# Fitting a nanobody to a STAS/SEC14 domain protein

How can a few protein loops cover a surface that mixes greasy side chains with polar groups? That is the problem posed by this site on a STAS/SEC14 domain-containing protein from Hymenobacter. Leucines and aromatic rings lie along its helices and strands, among histidines, an arginine and backbone groups that can form hydrogen bonds.

Target sequence: MPFSALRIYFDNPAGRVLEHPDGYVVILYHPGARVLFELQAFLQHTGQLLHRRGWHKLLSDHRAMTPFSAEERAWILDYWLTRQTEGGTAIVGAGVYPPAHLAQLPAAHLDQPAHLPGITYRFFATPEAAAAWLAQYA

Starting nanobody: QVQLVEYGGGSVQAGGYLRLSCVASGSTLFIAAMGWYRQAPGKERELVASINNDGGTDYADSVKGRFTISRDNAKNTVYLQMNSLKPEDTAVYYCAAWPVFVPLLAYWGQGTQVTVSS

Backbone model:
Amino acid sequence: MPFSALRIYFDNPAGRVLEHPDGYVVILYHPGARVLFELQAFLQHTGQLLHRRGWHKLLSDHRAMTPFSAEERAWILDYWLTRQTEGGTAIVGAGVYPPAHLAQLPAAHLDQPAHLPGITYRFFATPEAAAAWLAQYA
Amino acid sequence: QVQLVEYGGGSVQAGGYLRLSCVASGSTLFIAAMGWYRQAPGKERELVASINNDGGTDYADSVKGRFTISRDNAKNTVYLQMNSLKPEDTAVYYCAAWPVFVPLLAYWGQGTQVTVSS
């Protein structure tokens, strides 16, 4: 199912949060410069949708986005850590990136999911491959 | 915030060995992989070795059989054992760490010089 057919839960200049009928959240990062408050709202709504629906699977599409800054990295990692320590359900995440960006990562990092406390995460070049992988999880 | 500090660089003669270590501190919970890059003068930074949380490793062809990456998760430390060193291994060696969620903005150490003389 193309992302343009999915129900929009939230949209702002930083990104779009979508509901997938197979029971997972899809987030799309928009191109262009970001204001930190808008990134925060975008990810807070992502977490809100996961909680509201009782969902634990996430597809993140980074193909169009301007790279994160160090300030954004710090906030994003703190956001997910706080969610986990406040009793958030374990997440299965699939990140979609342009192939040229994935080529910058070590091959061993791409070939298998990363298993961390409360998170299972894997990288993909296409949303179709990401969705197929997420389907392996309940 | 994650800080990476490299140790163990120095000068050795060809055929010698060095052991590098990289200690990660700060908010390390979401670090999915760590590794070593090197950069010789006038060259691009290149991957030397990496290790993920599940123990999977990757090596540049030029170091296979000579270098071994390993980790101690209890100490948030990654090691690079460098044996049979050659003058072409001369470079600044940088530790890198890749966070989940933001993998394309890795954390980097300040680097440690390795010099291998003929």
């Amino acid at each position: 199912m193309p992302f343009s057919a999915l129900r929009i839960y939230f949209d702002n200049p930083a990104g779009r949060v979508l509901e997938h009928p197979d029971g997972y959240v899809v987030i799309l990062y928009h191109p262009g410069a970001r204001v930190l408050f808008e990134l925060q709202a975008f990810l807070q709504h992502t977490g809100q949708l996961l909680h509201r629906r009782g969902w634990h699977k996430l597809l993140s599409d980074h193909r169009a986005m301007t790279p994160f800054s160090a300030e954004e990295r710090a906030w994003i990692l703190d956001y997910w850590l706080t969610r986990q320590t406040e009793g958030g359900t374990a997440i299965v995440g699939a990140g979609v990136y342009p192939p040229a960006h994935l080529a910058q990562l070590p091959a061993a990092h791409l070939d298998q999911p990363a298993h961390l406390p409360g998170i299972t995460y894997r990288f993909f070049a296409t949303p179709e491959a990401a969705a197929a992988w997420l389907a392996q999880y309940a | 915030q994650v800080q990476l500090v490299e140790y163990g660089g120095g000068s050795v003669q060809a055929g010698g060995y060095l052991r590098l270590s990289c200690v990660a501190s700060g908010s390390t919970l979401f670090i999915a992989a760590m590794g070593w890059y090197r950069q010789a003068p006038g060259k691009e930074r290149e991957l030397v070795a990496s290790i993920n949380n599940d123990g999977g490793t990757d090596y540049a062809d030029s170091v296979k059989g000579r270098f071994t990456i390993s980790r101690d998760n209890a100490k948030n430390t990654v090691y690079l054992q460098m044996n049979s060193l050659k003058p072409e291994d001369t470079a600044v060696y940088y530790c890198a760490a890749w966070p989940v969620f933001v993998p394309l903005l890795a954390y980097w150490g300040q680097g440690t010089q390795v010099t291998v003389s003929s």

All structures here are computed, and every verdict on binding is a prediction drawn from them, not a measurement. Residues are numbered sequentially along each chain, without an antibody scheme. Edits always change the nanobody, whose binding loops are CDR1, CDR2 and CDR3. Each variant is built on and compared with the current lead, initially the starting nanobody.

## Variant 1: N53S

What happens when asparagine becomes serine in CDR2?

Result: The modelled interface is essentially unchanged. Asn53 only brushes the target's His115 and Leu116, whereas Ser53 hydrogen-bonds to the His115 backbone. Meanwhile, the binder's Pro103 loses the target's Leu105, which may offset the gain. The edit is not kept.

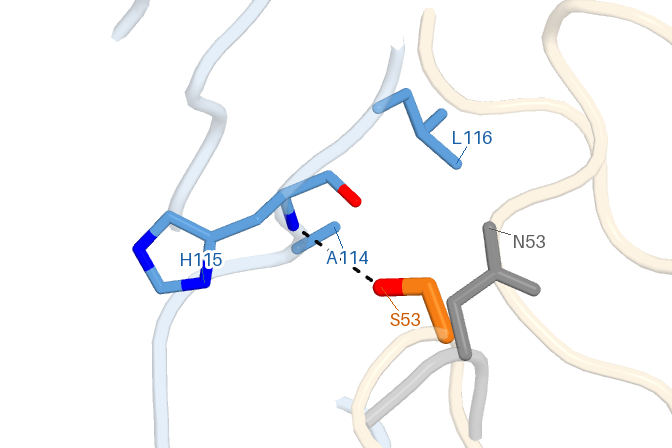
N53S near target His115 and Leu116, with the old side chain gray, the new one orange and target residues blue. Dashes in these pictures mark polar contacts in a single prediction; the text goes by what most predictions agree on, which may be fewer bonds.

## Variant 2: N52H, L105I, Y107L

How does a CDR2 histidine fare alongside two aliphatic replacements in CDR3?

Result: The modelled interface holds about level. His52 trades a hydrogen bond to the target's Ala108 backbone for packing against target His109 and Ala114. Ile105 still touches target Arg73 but loses its backbone bond there, and Leu107 gives up the tyrosine's contacts with target Arg73 and Leu77. New CDR2 contacts may compensate, and the current lead stays.

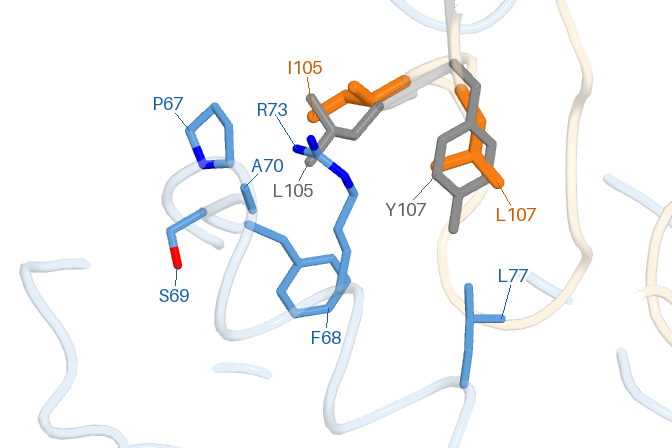
L105I and Y107L near target Ser69, Arg73 and Leu77.

## Variant 3: L29F, F30M, P103F

What follows from shifting an aromatic ring within CDR1 and adding one to CDR3?

Result: The modelled interface deteriorates sharply. Phe29 exchanges the target's Pro117 for Gln84, and Met30 loses target Leu81. Pro103 rests against target Tyr97, Leu105 and Phe123, but Phe103 meets Phe68 instead. Both hydrophobic patches are disturbed, so no single edit can be blamed.

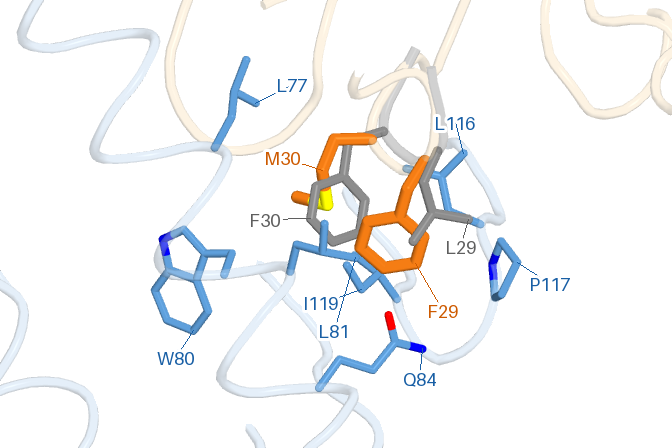
F30M and L29F near target Trp80, Leu81 and Gln84.

## Variant 4: P99F

What does replacing a CDR3 proline with phenylalanine do?

Result: A large deterioration appears in the modelled interface. Both residues touch the target's Leu77, but the binder's Phe101 loses that leucine, Trp98 loses target His109, and Leu104 loses target Leu105. Despite some new contacts, this version of the loop may accommodate the larger, less constrained residue poorly.

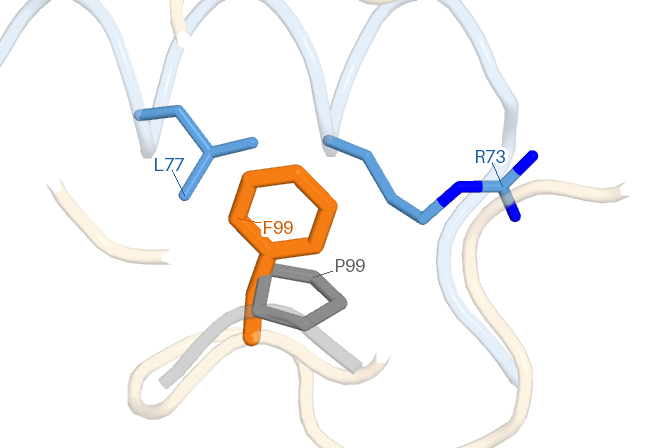
P99F beside target Arg73 and Leu77.

## Variant 5: N52F, N53M, Y107T

How do hydrophobic residues in CDR2 combine with a threonine in CDR3?

Result: The modelled interface deteriorates severely. Phe52 lies against the target's His109 and Gln112 but cannot make asparagine's bond to the Ala108 backbone. Met53 reaches target Leu116, while Thr107 has no lasting contact. The binder's Asp58 also loses its backbone partner, target Ala107. The added packing may not repay the lost polar bonds.

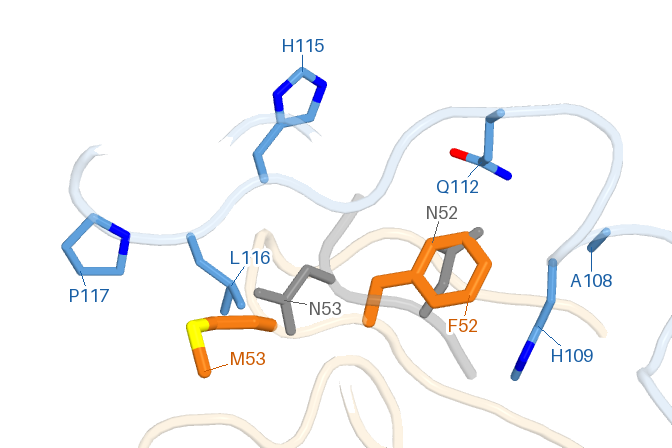
N52F and N53M near target His109, Gln112 and Leu116.

## Variant 6: F30L

What is the effect of exchanging phenylalanine for leucine in CDR1?

Result: The modelled interface improves, and F30L enters the current lead. Leu30 keeps the ring's contacts with the target's Leu77, Trp80 and Leu81 but no longer reaches Ile119. The contacts alone do not explain the gain, though leucine may fit this helix face more comfortably.

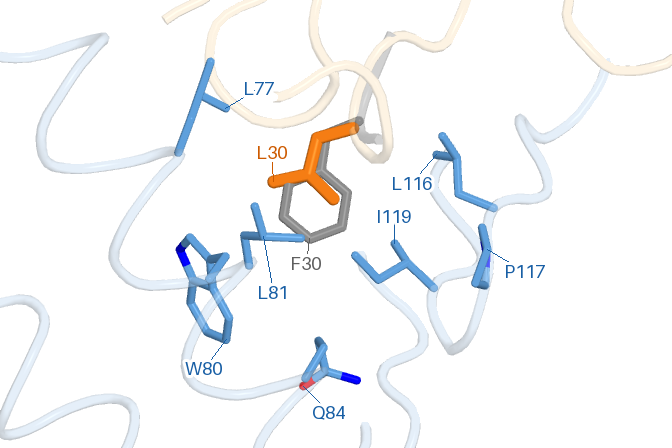
F30L beside target Leu77, Trp80, Leu81 and Ile119.

## Variant 7: D58Y

How does tyrosine compare with aspartate in CDR2?

Result: Here the modelled interface deteriorates. Asp58 hydrogen-bonds to the backbone of the target's Ala107, while Tyr58 finds no stable partner. A short carboxylate can accept a bond from a backbone amide, and the long aromatic side chain apparently offers nothing in its place.

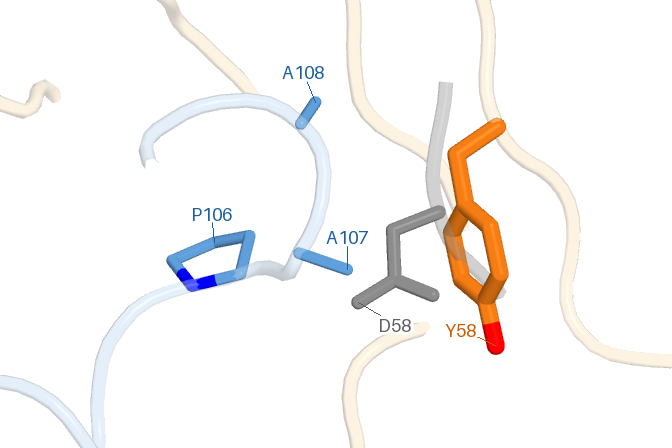
D58Y near target Pro106, Ala107 and Ala108.

## Variant 8: W98Q, V102I, A106W

What happens when CDR3 loses one tryptophan and gains another, along with an isoleucine?

Result: The modelled interface deteriorates greatly, and the pose shifts. Gln98 hydrogen-bonds to the target's His109 but gives up the tryptophan's packing there and against Pro106. Ile102 keeps target Arg73 while losing Phe68 and Ile76. Trp106 meets target Leu105 and Pro106, abandoning alanine's backbone bond to Arg73. Relocating so much bulk probably reseats the loop.

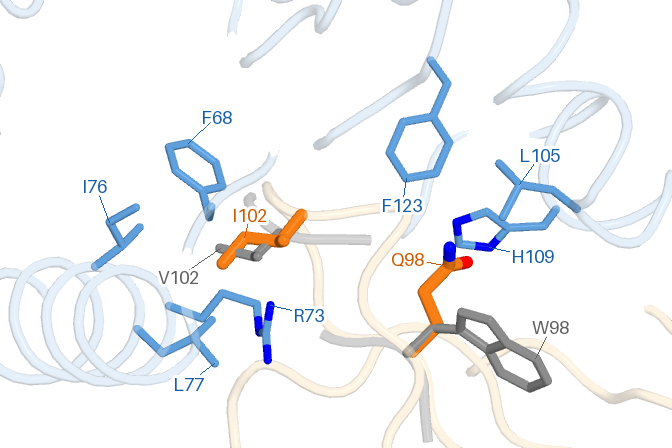
V102I and W98Q with target Phe68, Arg73, Ile76 and His109.

## Variant 9: N52I, P99F, F101N

What comes of removing an asparagine from CDR2, adding one to CDR3 and replacing a proline?

Result: The modelled interface deteriorates sharply, and no reliable pose emerges. In the current lead, Phe101 sits against the target's Trp80, Ile119 and Tyr121, a hydrophobic cluster likely to suit asparagine poorly. However, Ile52 also removes a hydrogen-bonding group and P99F is unfavorable alone, so the cause is unresolved.

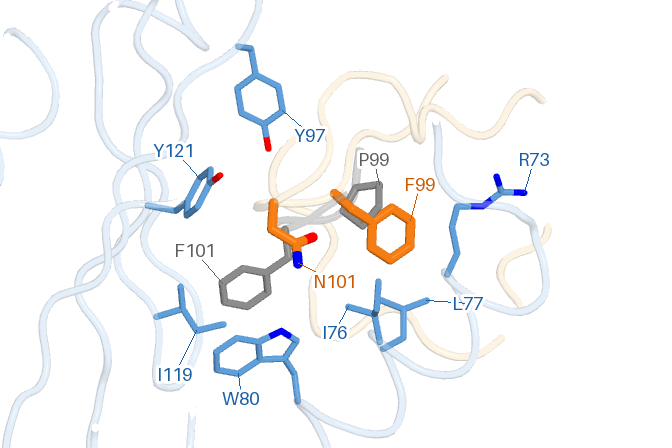
F101N and P99F near target Leu77, Trp80, Ile119 and Tyr121.

## Variant 10: S27V, A32Q, V100D

How does a CDR3 aspartate fare with two larger side chains in CDR1?

Result: Deterioration of the modelled interface is severe, leaving the pose uncertain. Ser27 and Ala32 only graze the target in the current lead, whereas Val100 nestles against target Leu116 and Tyr121. Burying a charge there is a plausible cause, though it is not tested separately.

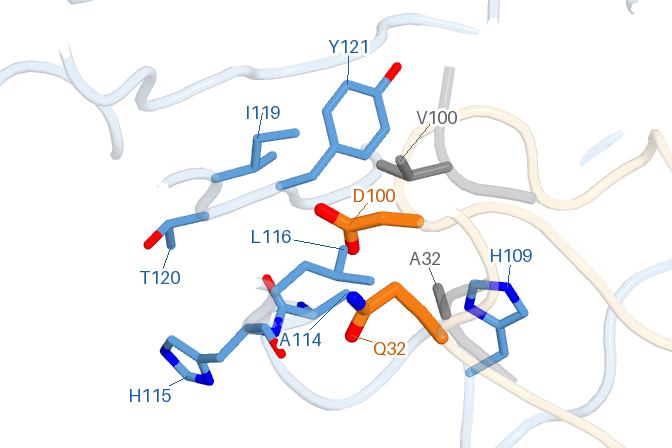
V100D and A32Q, laid onto the earlier design's pose, near target Ala114, Leu116 and Tyr121.

## Variant 11: L30N, I31V, F101L

What happens with a polar residue in CDR1 and smaller hydrophobic ones in CDR1 and CDR3?

Result: The modelled interface deteriorates heavily, with no dependable placement. Asn30 puts an amide where leucine covers the target's Leu77, Trp80 and Leu81, and Leu101 removes the ring beside target Trp80 and Tyr121. Ile31 only skims target Leu116, so the other edits seem likelier causes.

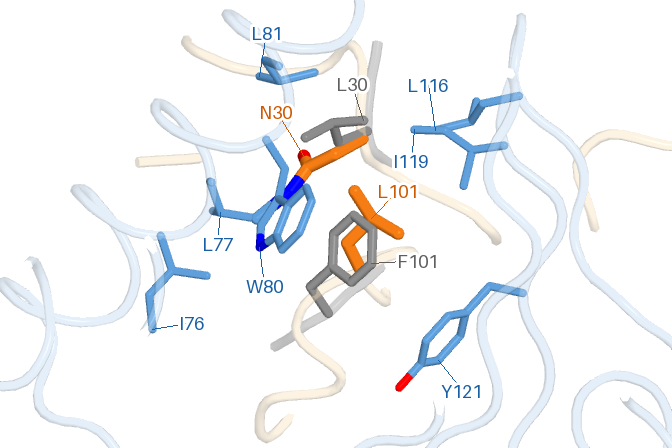
F101L and L30N near target Leu77, Trp80, Leu81 and Tyr121.

## Variant 12: L29F

What does this CDR1 phenylalanine do on its own?

Result: The modelled interface deteriorates by a wide margin. Leu29 touches the target's Leu81, and Phe29 adds Gln84, Pro117 and Ile119. Yet the binder's Leu30 loses Leu81, and CDR3 loses target Leu105 and Ser69. The ring may gain its own contacts by displacing its neighbors.

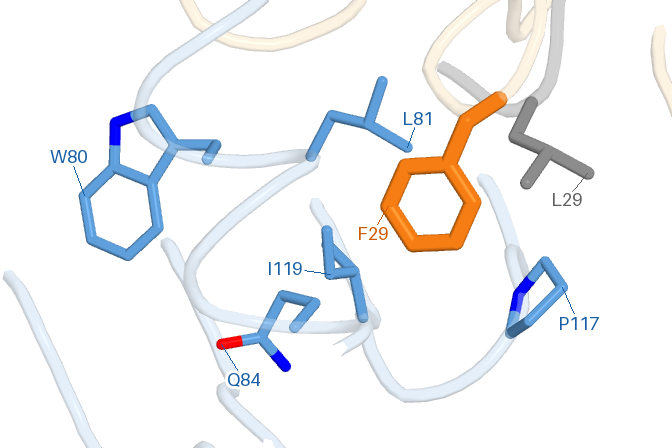
L29F among target Leu81, Gln84, Pro117 and Ile119.

## Variant 13: T57I, V102I, A106Y

How does the nanobody respond to larger side chains in CDR2 and CDR3?

Result: Little changes in the modelled interface, and the current lead stays. Ile57, like threonine, hardly reaches the target's Ala108. Ile102 exchanges target Phe68 and Ile76 for Leu77, while Tyr106 leans on target Arg73 instead of bonding to it. New hydrogen bonds from the binder's Asp54 and Asp58 may balance the lost CDR3 packing.

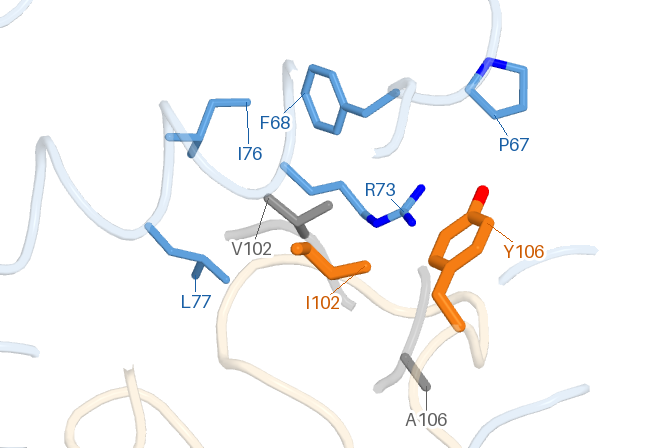
V102I and A106Y near target Phe68, Arg73, Ile76 and Leu77.

## Variant 14: L30I, L105H, Y107V

What follows when a CDR1 leucine becomes its isomer and the end of CDR3 changes?

Result: The modelled interface deteriorates steeply. Ile30 retains the target's Leu81 but loses Leu77 and Trp80, perhaps because it branches closer to the backbone. His105 still touches target Arg73, but the backbone bonds from binder positions 105 and 106 to that arginine disappear. Val107 makes no persistent contact. Both loops may contribute to the decline.

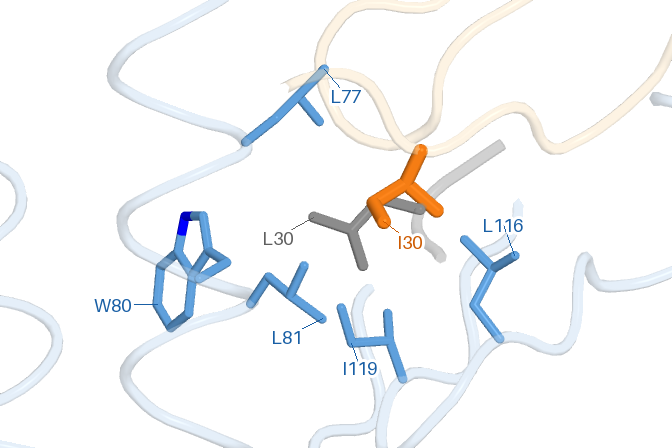
L30I beside target Leu77, Trp80 and Leu81.

## Variant 15: A32V

What difference does valine make in place of a CDR1 alanine?

Result: The modelled interface stays much the same. Val32 settles against the target's Ala114 and Leu116, which alanine only approaches. There seems to be room for the extra methyl groups, but filling it brings no clear benefit, and the edit is dropped.

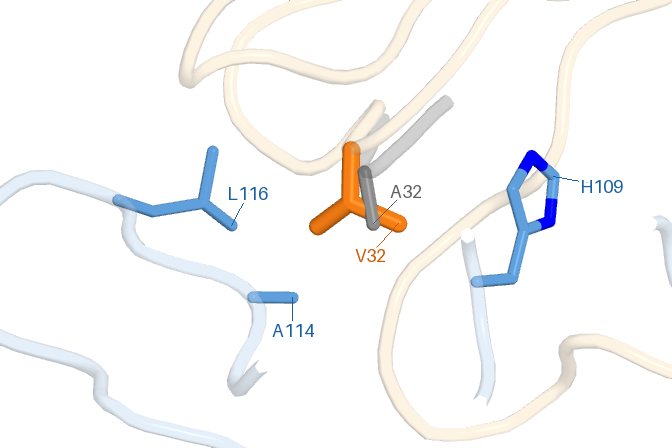
A32V near target His109, Ala114 and Leu116.

## Variant 16: L29V, N52F, F101Y

What happens with one edit in each binding loop?

Result: The modelled interface deteriorates drastically, and no pose is trustworthy. Val29 shortens the side chain that meets the target's Leu81, and Phe52 removes the amide that bonds to target Ala108. Tyr101 adds a hydroxyl beside target Trp80, Ile119 and Tyr121, where it might lack a partner. These effects cannot be separated.

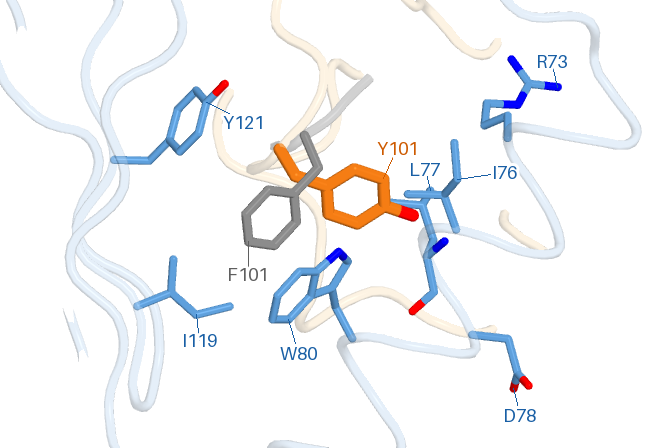
F101Y, laid onto the earlier design's pose, near target Trp80, Ile119 and Tyr121.

## Variant 17: N53S, L104P, L105E

How does a CDR2 serine combine with proline and glutamate in CDR3?

Result: The modelled interface improves, and all three edits join the current lead. Ser53 again bonds to the target's His115 backbone. Pro104 keeps target Tyr97 and His101 and exchanges Leu105 for Leu102 and Phe123, possibly stiffening the loop as well. Glu105 sheds leucine's packing but retains the backbone bond to target Arg73, with no salt bridge evident. Since N53S alone is neutral in the starting design, the CDR3 pair or the combination probably matters.

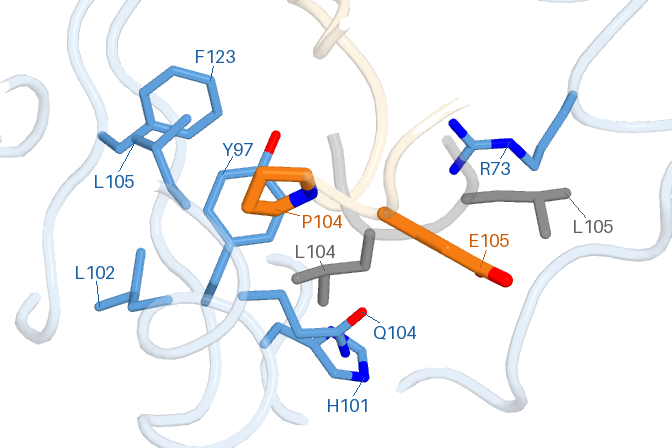
L104P and L105E near target Arg73, Tyr97, His101 and Phe123.

## Variant 18: A33I, P99F, P103G

What comes of replacing two CDR3 prolines while enlarging a CDR1 alanine?

Result: The modelled interface improves, so these edits are carried forward. Ile33 adds the target's Pro106 to alanine's contact with His109, and Phe99 stays against target Leu77. Gly103 gives up proline's packing, including against target Met65 and Phe68, and forms a backbone bond to target Tyr97. The backbone bond to target Arg73 passes from position 103 to the binder's Val102. Glycine's flexibility or the earlier Pro104 may let the loop accommodate Phe99, which is unfavorable alone in the starting design, but no edit is isolated here.

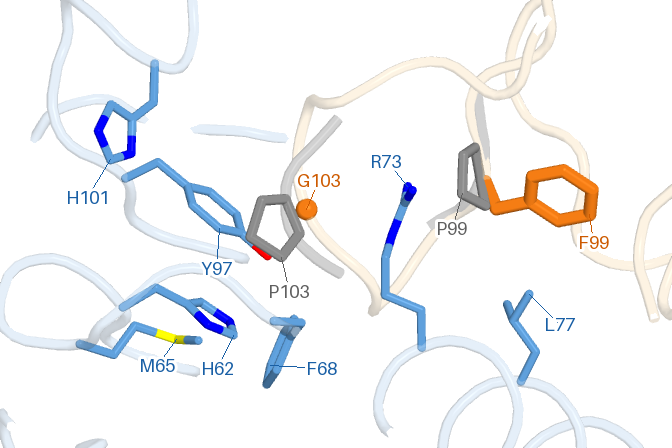
P103G and P99F near target Phe68, Arg73, Leu77 and Tyr97.

## The resulting design

Variant 18 is the best design overall, carrying F30L, A33I, N53S, P99F, P103G, L104P and L105E. Its modelled interface is confidently predicted and improves greatly on the start.

Final nanobody: QVQLVEYGGGSVQAGGYLRLSCVASGSTLLIAIMGWYRQAPGKERELVASINSDGGTDYADSVKGRFTISRDNAKNTVYLQMNSLKPEDTAVYYCAAWFVFVGPEAYWGQGTQVTVSS

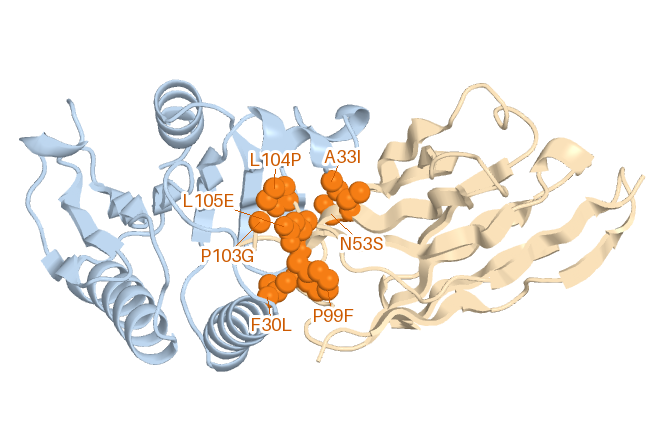
The whole final complex, with the target pale blue, the binder pale orange and side chains that differ from the start as orange spheres.

## What this target wants from a binder

The predictions favor closely fitted hydrophobic side chains at the core. Leucines at binder positions 29 and 30 cover the helix bearing the target's Leu77 and Leu81. The binder's Val100 and Phe101 meet target Trp80, Leu116, Ile119 and Tyr121, and every variant altering either fares badly, although always alongside other edits. The binder's Ile33 and Trp98 cover target Pro106, while its Pro104 rests against target Tyr97 and His101.

Around this core, the models favor compact polar residues in CDR2: Ser50, Asn52, Ser53 and Asp54 hydrogen-bond to the target's His109 or His115. CDR3 appears to need a shape that lets its backbone bond to target Arg73 and Tyr97, as it does with Gly103, Pro104 and Glu105.

The predictions argue against phenylalanine at binder position 29, tyrosine at 58 and, less certainly, polar residues at 30, 100 or 101. Phenylalanine at 99 is favored only together with other changes. Extra contacts alone are a poor guide, because what a side chain gains can be lost by its neighbors.